# Nanobody variants against a bacterial DUF7587 domain-containing protein

Target sequence: MIALEGGNPTIYGYVFNSNIELDILGLIIVYRSLNGKQEEQALNNTSIQPKNSSANYSIQEHIDNGNLETQYISTTKRQEIAERYASPNPKRGKTESSTIIEIDTDKLNPKKVCDVSNGINPETGVPLNNPARKWARKDSEVLIHGDIPNDAYKIHKKGGNH

Starting nanobody sequence: QVQLVESGGGVVQPGRSLRLSCAASGFTVRTVITGWYRQAPGKQRELVARIPAGSDTTNYADSVKGRFTISRDNSKNTMYLQMNSLKPEDTAVYYCAAIFERFDQDEYYYWGQGTQVTVSS

Predicted starting complex, target first:
Amino acid sequence: MIALEGGNPTIYGYVFNSNIELDILGLIIVYRSLNGKQEEQALNNTSIQPKNSSANYSIQEHIDNGNLETQYISTTKRQEIAERYASPNPKRGKTESSTIIEIDTDKLNPKKVCDVSNGINPETGVPLNNPARKWARKDSEVLIHGDIPNDAYKIHKKGGNH
Amino acid sequence: QVQLVESGGGVVQPGRSLRLSCAASGFTVRTVITGWYRQAPGKQRELVARIPAGSDTTNYADSVKGRFTISRDNSKNTMYLQMNSLKPEDTAVYYCAAIFERFDQDEYYYWGQGTQVTVSS
Repeated sequence: MIALEGGNPTIYGYVFNSNIELDILGLIIVYRSLNGKQEEQALNNTSIQPKNSSANYSIQEHIDNGNLETQYISTTKRQEIAERYASPNPKRGKTESSTIIEIDTDKLNPKKVCDVSNGINPETGVPLNNPARKWARKDSEVLIHGDIPNDAYKIHKKGGNH
Repeated sequence: QVQLVESGGGVVQPGRSLRLSCAASGFTVRTVITGWYRQAPGKQRELVARIPAGSDTTNYADSVKGRFTISRDNSKNTMYLQMNSLKPEDTAVYYCAAIFERFDQDEYYYWGQGTQVTVSS
């Protein structure tokens, strides 16, 4: 989706974010800042696993708490958002940048790709409750249910110390 | 759509017990940080007890350790505060809270309206 300010009927020609152009053409490239275990998996060229593959949380529950260990892997359509998550954050004890992967969702089972970037649960068609709805929209969030196989991702930007 | 409704407050004698309840809607109590806070007249609201998301590990204020127990019943989407051996200094308005968190966002708090607990002879 393209979010434009100004409301002009000719906006179609004015504002394309290069990361958003892939969405318009029906191709979705998404980005993820990896946690430590996932970074090891990426460097070993293996599947990227969610924090808890056997969990059975809802999409709403996953988004409600970023520390919850679920069967979903959060990603974003926007590279700059992944870069924000990957950046050092001394207030939160993060002293080094994280590795960012680029994921080609065309190589995933489409039933495992849950686009929540509009704030609506794609499985139910019902809007997410806030604050999760606002967060999913702000972060252009797409959830991957389960593993990301190694042929579906590549390292976009390596983090600091490995 | 997030709502929290406390109940179970009242006036009790020192040494007695009360159980507070907090019925929640619009979220699952198991998947967010939940807790109880209290505010005595003229004081700032303070933490009493909390349960992290996805865990049964609990944190208590030092003043209530061993006397209060926080719990939740996921099937009823309700959390509880069992308050034993009540003292006059436990007198306060008690609030349940649901706390939503995301990596680089401030914690987002939802509060109930509060329930009064008075411990007096």

The site on the target spans helix residues E61 to D64, Y85, P131, K134 to A136 and D139, strand residues S74 and E141, and loop residues Y57, N65 to L68, R92, N129 and N130. Numbering runs sequentially along each chain, without an antibody scheme. All structures and binding outcomes here are computed predictions, not assay measurements.

Each variant makes one replacement in the baseline, the best nanobody so far, which changes only when a variant outranks it.

1. What does R102K in CDR3 do? Predicted binding is reduced. Like arginine, lysine lies against target W135 and forms salt bridges with D139 and E141, but it loses the hydrogen bond to target Y85. Arginine's broad guanidinium group probably offers something beyond positive charge.

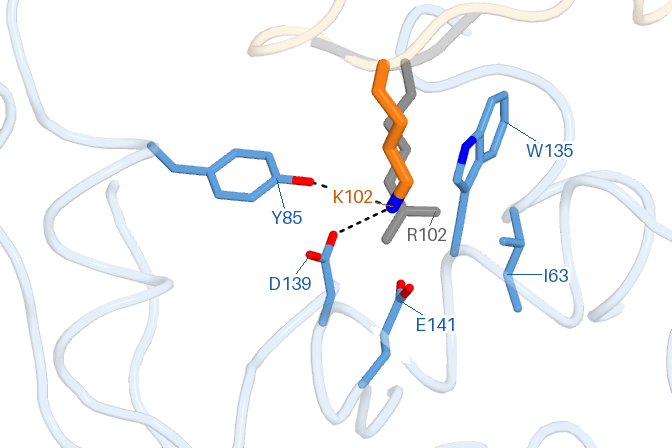
R102K near target Y85, W135, D139 and E141, with the old side chain gray, the new one orange and target residues blue. These views use one predicted model apiece and draw its polar contacts as dashes; the discussion ignores those that don't recur across predictions.

2. How does R30Y in CDR1 fare? It ranks worse. The arginine only grazes target Y57 and E61, and the tyrosine variant cannot be placed reliably. A loss of longer-range attraction to the acidic E61 is one possible cause.

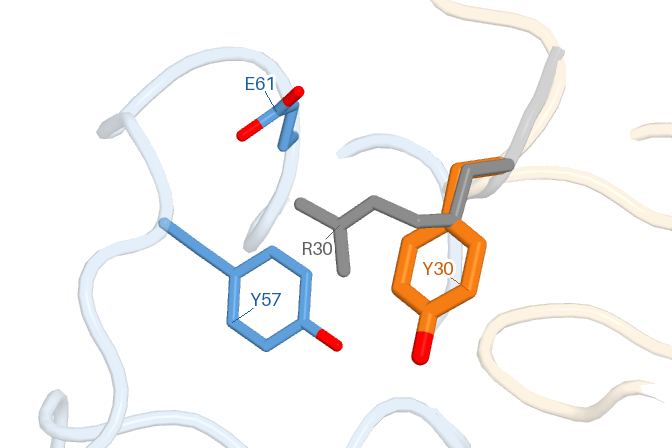
R30Y overlaid on the earlier design's pose, beside target Y57 and E61.

3. Does D104Y in CDR3 alter predicted binding? It leaves it essentially unchanged. Aspartate skims target R84, Y85 and R92, whereas tyrosine rests against Y85 and makes a backbone hydrogen bond to R92. The added contact brings no clear advantage, and the nanobody keeps D104.

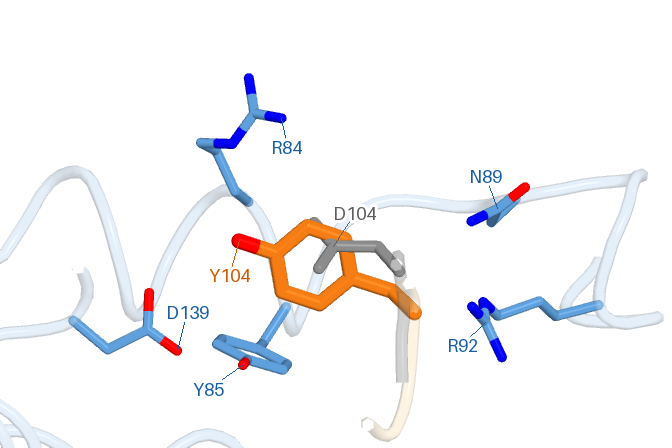
D104Y with target R84, Y85 and R92.

4. What follows from I33W in CDR1? The calculation strongly disfavors it. Isoleucine just reaches target N65, and with tryptophan no dependable binding arrangement emerges. The large indole may crowd the interface or disturb the nanobody's own loops.

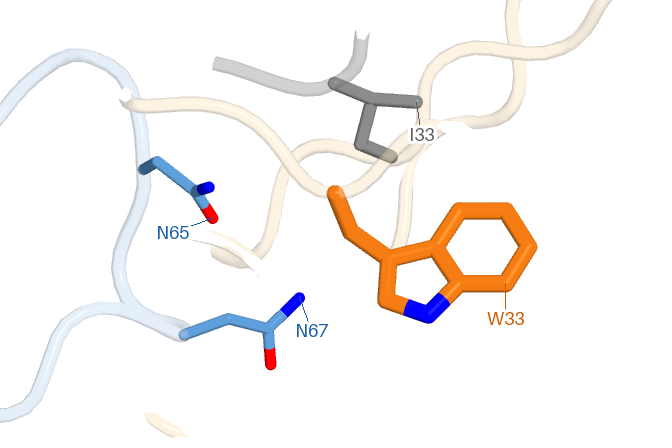
I33W beside target N65 and N67.

5. Where does F100V in CDR3 stand against the baseline? It underperforms in silico. Phenylalanine sits against target D64, P131 and W135, while the valine variant's placement is uncertain. Valine is also hydrophobic, but probably too short to cover this patch.

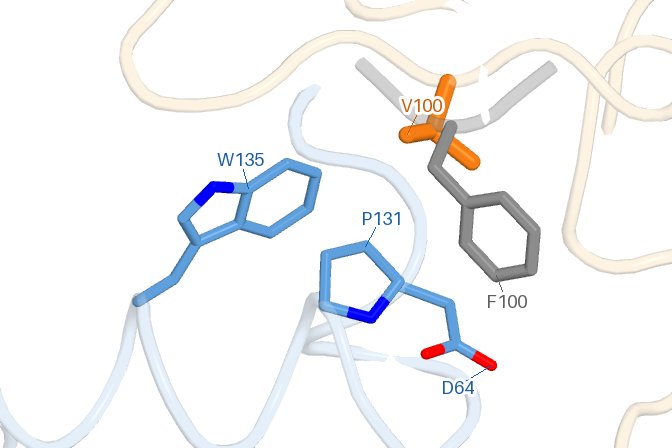
F100V superimposed on the earlier pose, with target D64, P131 and W135.

6. What is the effect of T28R in CDR1? It is predicted to weaken binding. Threonine nestles against target E61 and hydrogen-bonds to it; arginine yields no trustworthy pose. Although its charge complements glutamate, arginine may be too long for such a close approach.

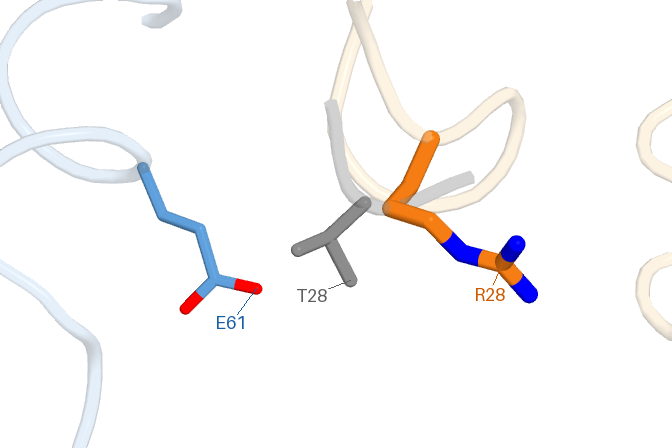
T28R next to target E61.

7. How does R102M in CDR3 rank? It ranks far worse, and its bound geometry is unresolved. Methionine cannot reproduce arginine's salt bridges to target D139 and E141 or donate a hydrogen bond to Y85. Since lysine costs less, positive charge appears important here.

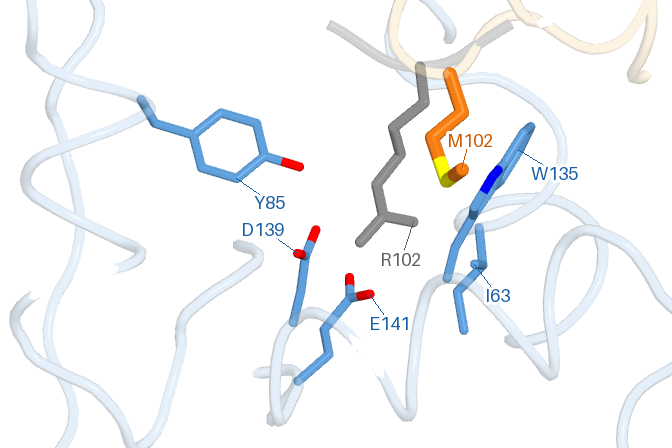
R102M laid over the earlier pose, among target Y85, W135, D139 and E141.

8. What happens with Y108E in CDR3? Predicted binding is greatly improved. Tyrosine leans on target P131; glutamate preserves that contact and adds a salt bridge to target K134. This charge pair probably explains the gain, and E108 enters the baseline.

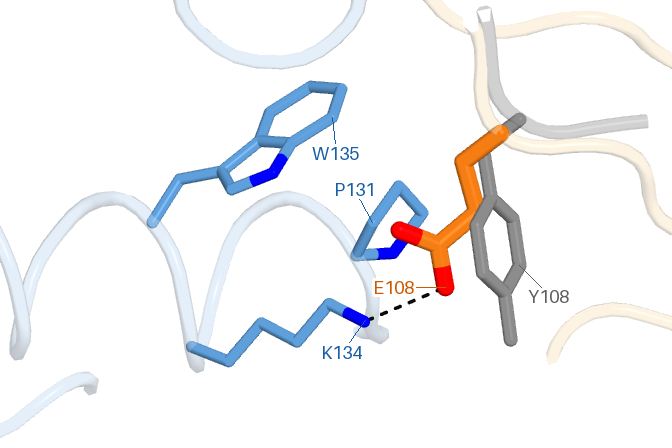
Y108E with target P131, K134 and W135.

9. Does Y109H, the next position in CDR3, shift the ranking? The variant ranks about level with the baseline. Neither side chain touches the target consistently. Elsewhere, nanobody E101 and D104 gain backbone hydrogen bonds to target D64 and R92 respectively, and nanobody F103 meets target G66, without evident benefit. Y109 stays.

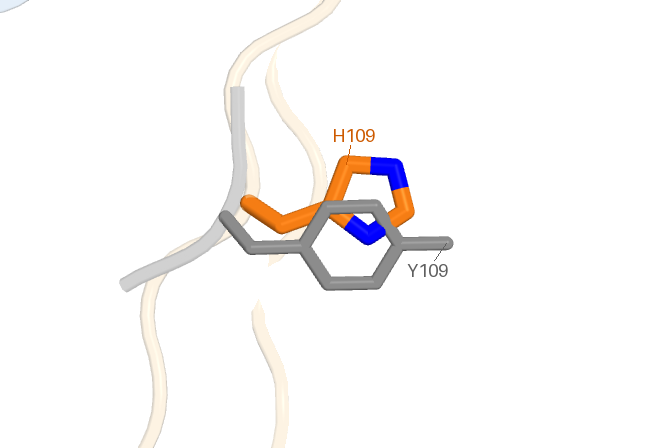
Y109H, with no target residue near enough to draw.

10. What does the calculation make of E101H in CDR3? It shows no clear preference, so E101 remains. Both residues pair backbone to backbone with target G66 and hydrogen-bond to N67. Histidine also presses against N67 and bonds to the backbone of target D64, while the extra contacts of nanobody F103 and D104 seen with Y109H recur. Negative charge seems dispensable here.

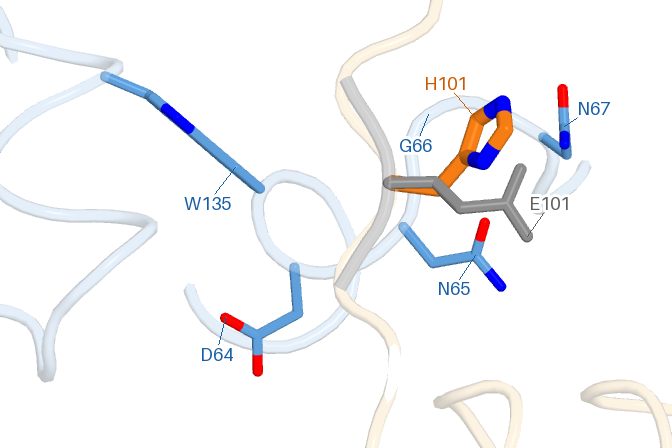
E101H alongside target D64, G66 and N67.

11. How does T31H in CDR1 compare? Predicted binding is sharply reduced. Threonine fits among target Y57, E61 and L68, with a backbone hydrogen bond to N65. The histidine variant has no well-defined pose, which suggests that its ring is too large for this niche.

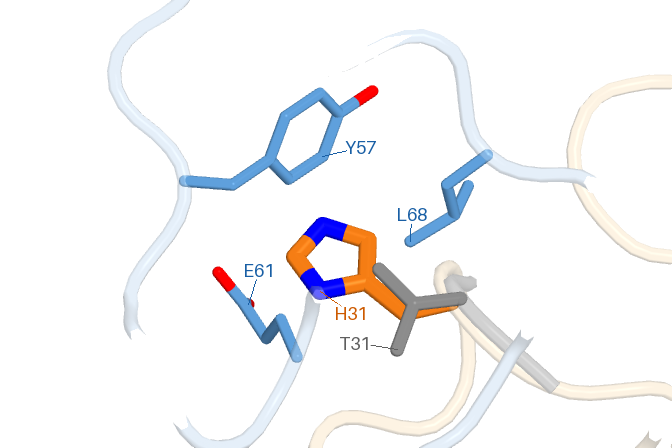
T31H mapped onto the earlier pose, with target Y57, E61 and L68.

12. What comes of R102W in CDR3? It underperforms by a wide margin in silico, with no reliable placement. Tryptophan lacks the charge with which arginine engages target D139 and E141, and its rigid ring may fit poorly beside Y85 and W135. As with methionine, hydrophobic surface appears to be no substitute.

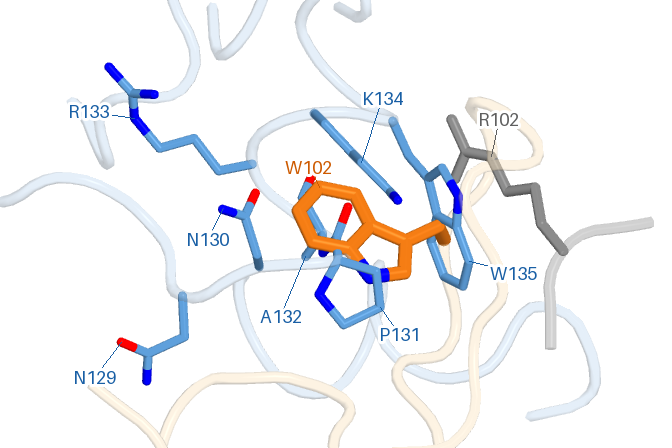
R102W overlaid on the earlier pose, with target N129 through W135.

13. How does E101T in CDR3 fare? It outperforms the baseline in silico and is carried forward. Threonine gives up the hydrogen bond to target N67, keeps the backbone pairing with G66 and extends it to D64. Nanobody F103 gains contact with target G66, D104 settles against target R92, and Q105 hydrogen-bonds to target R84. Histidine also reaches D64, without benefit, so that bond alone is an unlikely explanation. The small, branched threonine may suit the loop's shape better.

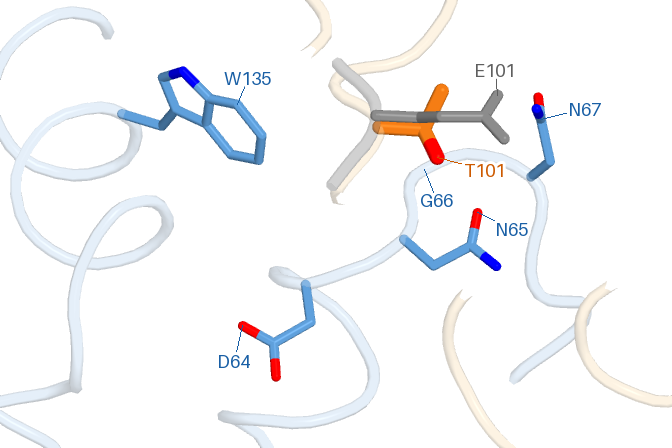
E101T beside target D64, G66 and N67.

14. What does V32K in CDR1 do? It is predicted to weaken binding substantially. Valine only brushes target D64 and N65, and the lysine variant cannot be positioned with confidence. Those slight contacts explain little; valine may instead support the loop from within.

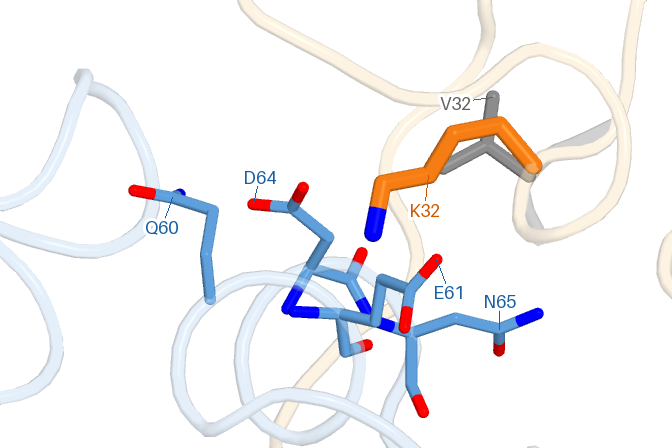
V32K superimposed on the earlier pose, near target Q60, E61, D64 and N65.

15. Where does F27Y in CDR1 rank? It falls far below the baseline. Either ring makes only marginal contact with target D64, and nanobody R30 even gains a salt bridge to target E61. The contacts do not account for this result.

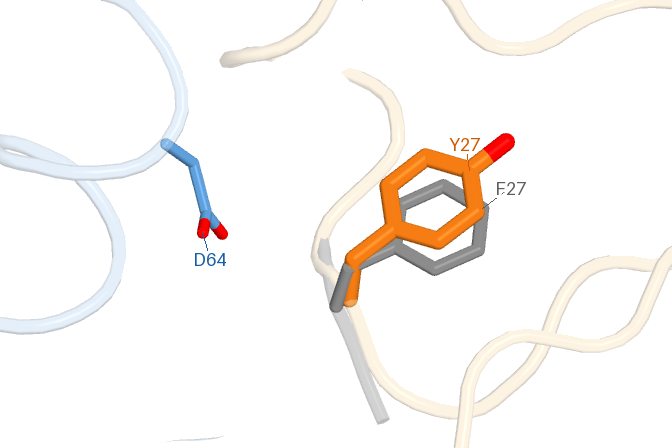
F27Y near target D64.

16. What is the effect of Q105G in CDR3? The calculation favors it, and G105 joins the baseline. Glutamine hydrogen-bonds to target R84 and lies against Y85, whereas glycine makes a backbone hydrogen bond to R92. Nanobody F103 now reaches target S74 and E141, D104 shifts from target R92 to Y85, and D106 loses its packing and hydrogen bond with target W135. Glycine's flexibility may let the loop seat better overall.

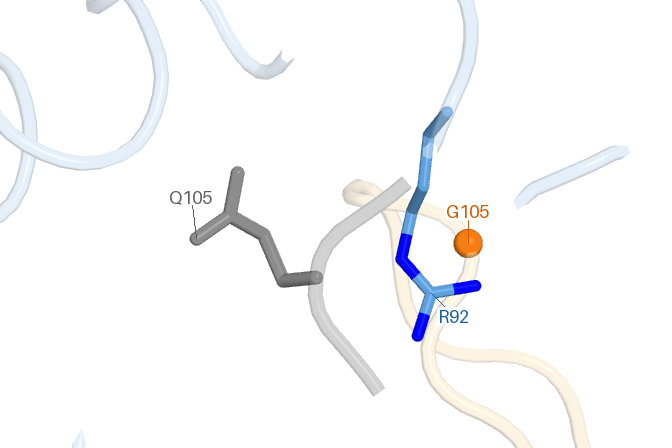
Q105G by target R92, with the old nanobody laid onto the new pose.

17. What follows from Y110L in CDR3? Predicted binding is about the same, and Y110 is retained. Tyrosine rests on target P131, while leucine makes no lasting contact. Nanobody V2 newly touches target N129, which may compensate, or the tyrosine contact may simply contribute little.

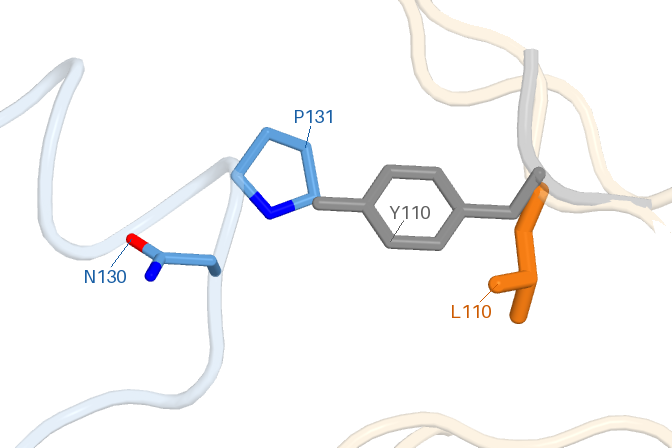
Y110L with target N130 and P131.

18. How does F100Y in CDR3 compare? It is heavily disfavored by the calculation. Tyrosine meets target D64, P131 and W135 just as phenylalanine does, although nanobody T28 loses its packing against target E61. The contacts hardly explain so large a drop; burying a hydroxyl without a good partner is one possibility.

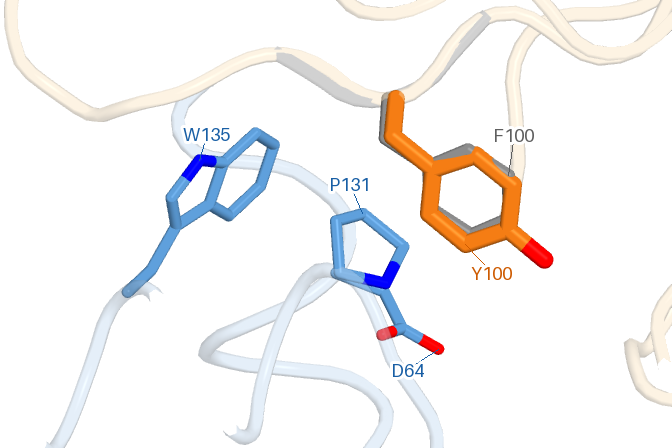
F100Y among target D64, P131 and W135.

The best design combines E101T, Q105G and Y108E. It ranks far better than the start, and its interface is predicted with confidence.

Final nanobody sequence: QVQLVESGGGVVQPGRSLRLSCAASGFTVRTVITGWYRQAPGKQRELVARIPAGSDTTNYADSVKGRFTISRDNSKNTMYLQMNSLKPEDTAVYYCAAIFTRFDGDEEYYWGQGTQVTVSS

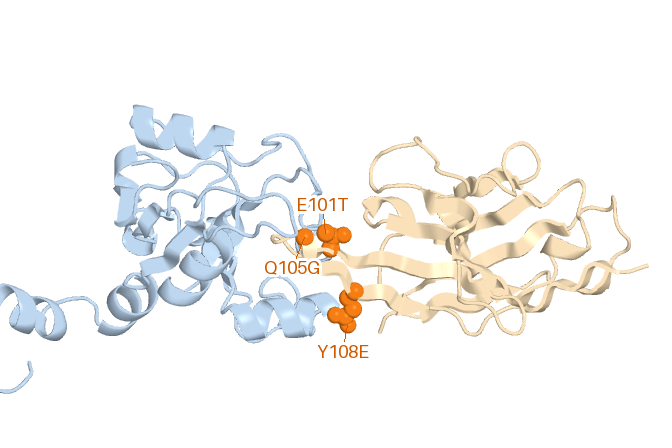
The final complex, with the target pale blue, the nanobody pale orange and the side chains that differ from the start as orange spheres.

In CDR3, the predictions favor arginine at 102 for target D139, E141 and Y85, phenylalanine at 100 for target D64, P131 and W135, and glutamate at 108 opposite target K134. They also favor threonine at 101 and glycine at 105, small residues that bond through the backbone. Nanobody F103 makes broad modelled contact, though no variant tests it. In CDR1, compact threonines at 28 and 31 suit the surface around target E61.

The calculations argue against removing the charge at nanobody position 102, shrinking or hydroxylating F100, and placing larger side chains at 27, 28 or 31 to 33, even where target contact is slight. They also prefer arginine to tyrosine at 30. Positions 104, 109 and 110 tolerate the replacements tried, and extra contacts alone do not ensure better predicted binding.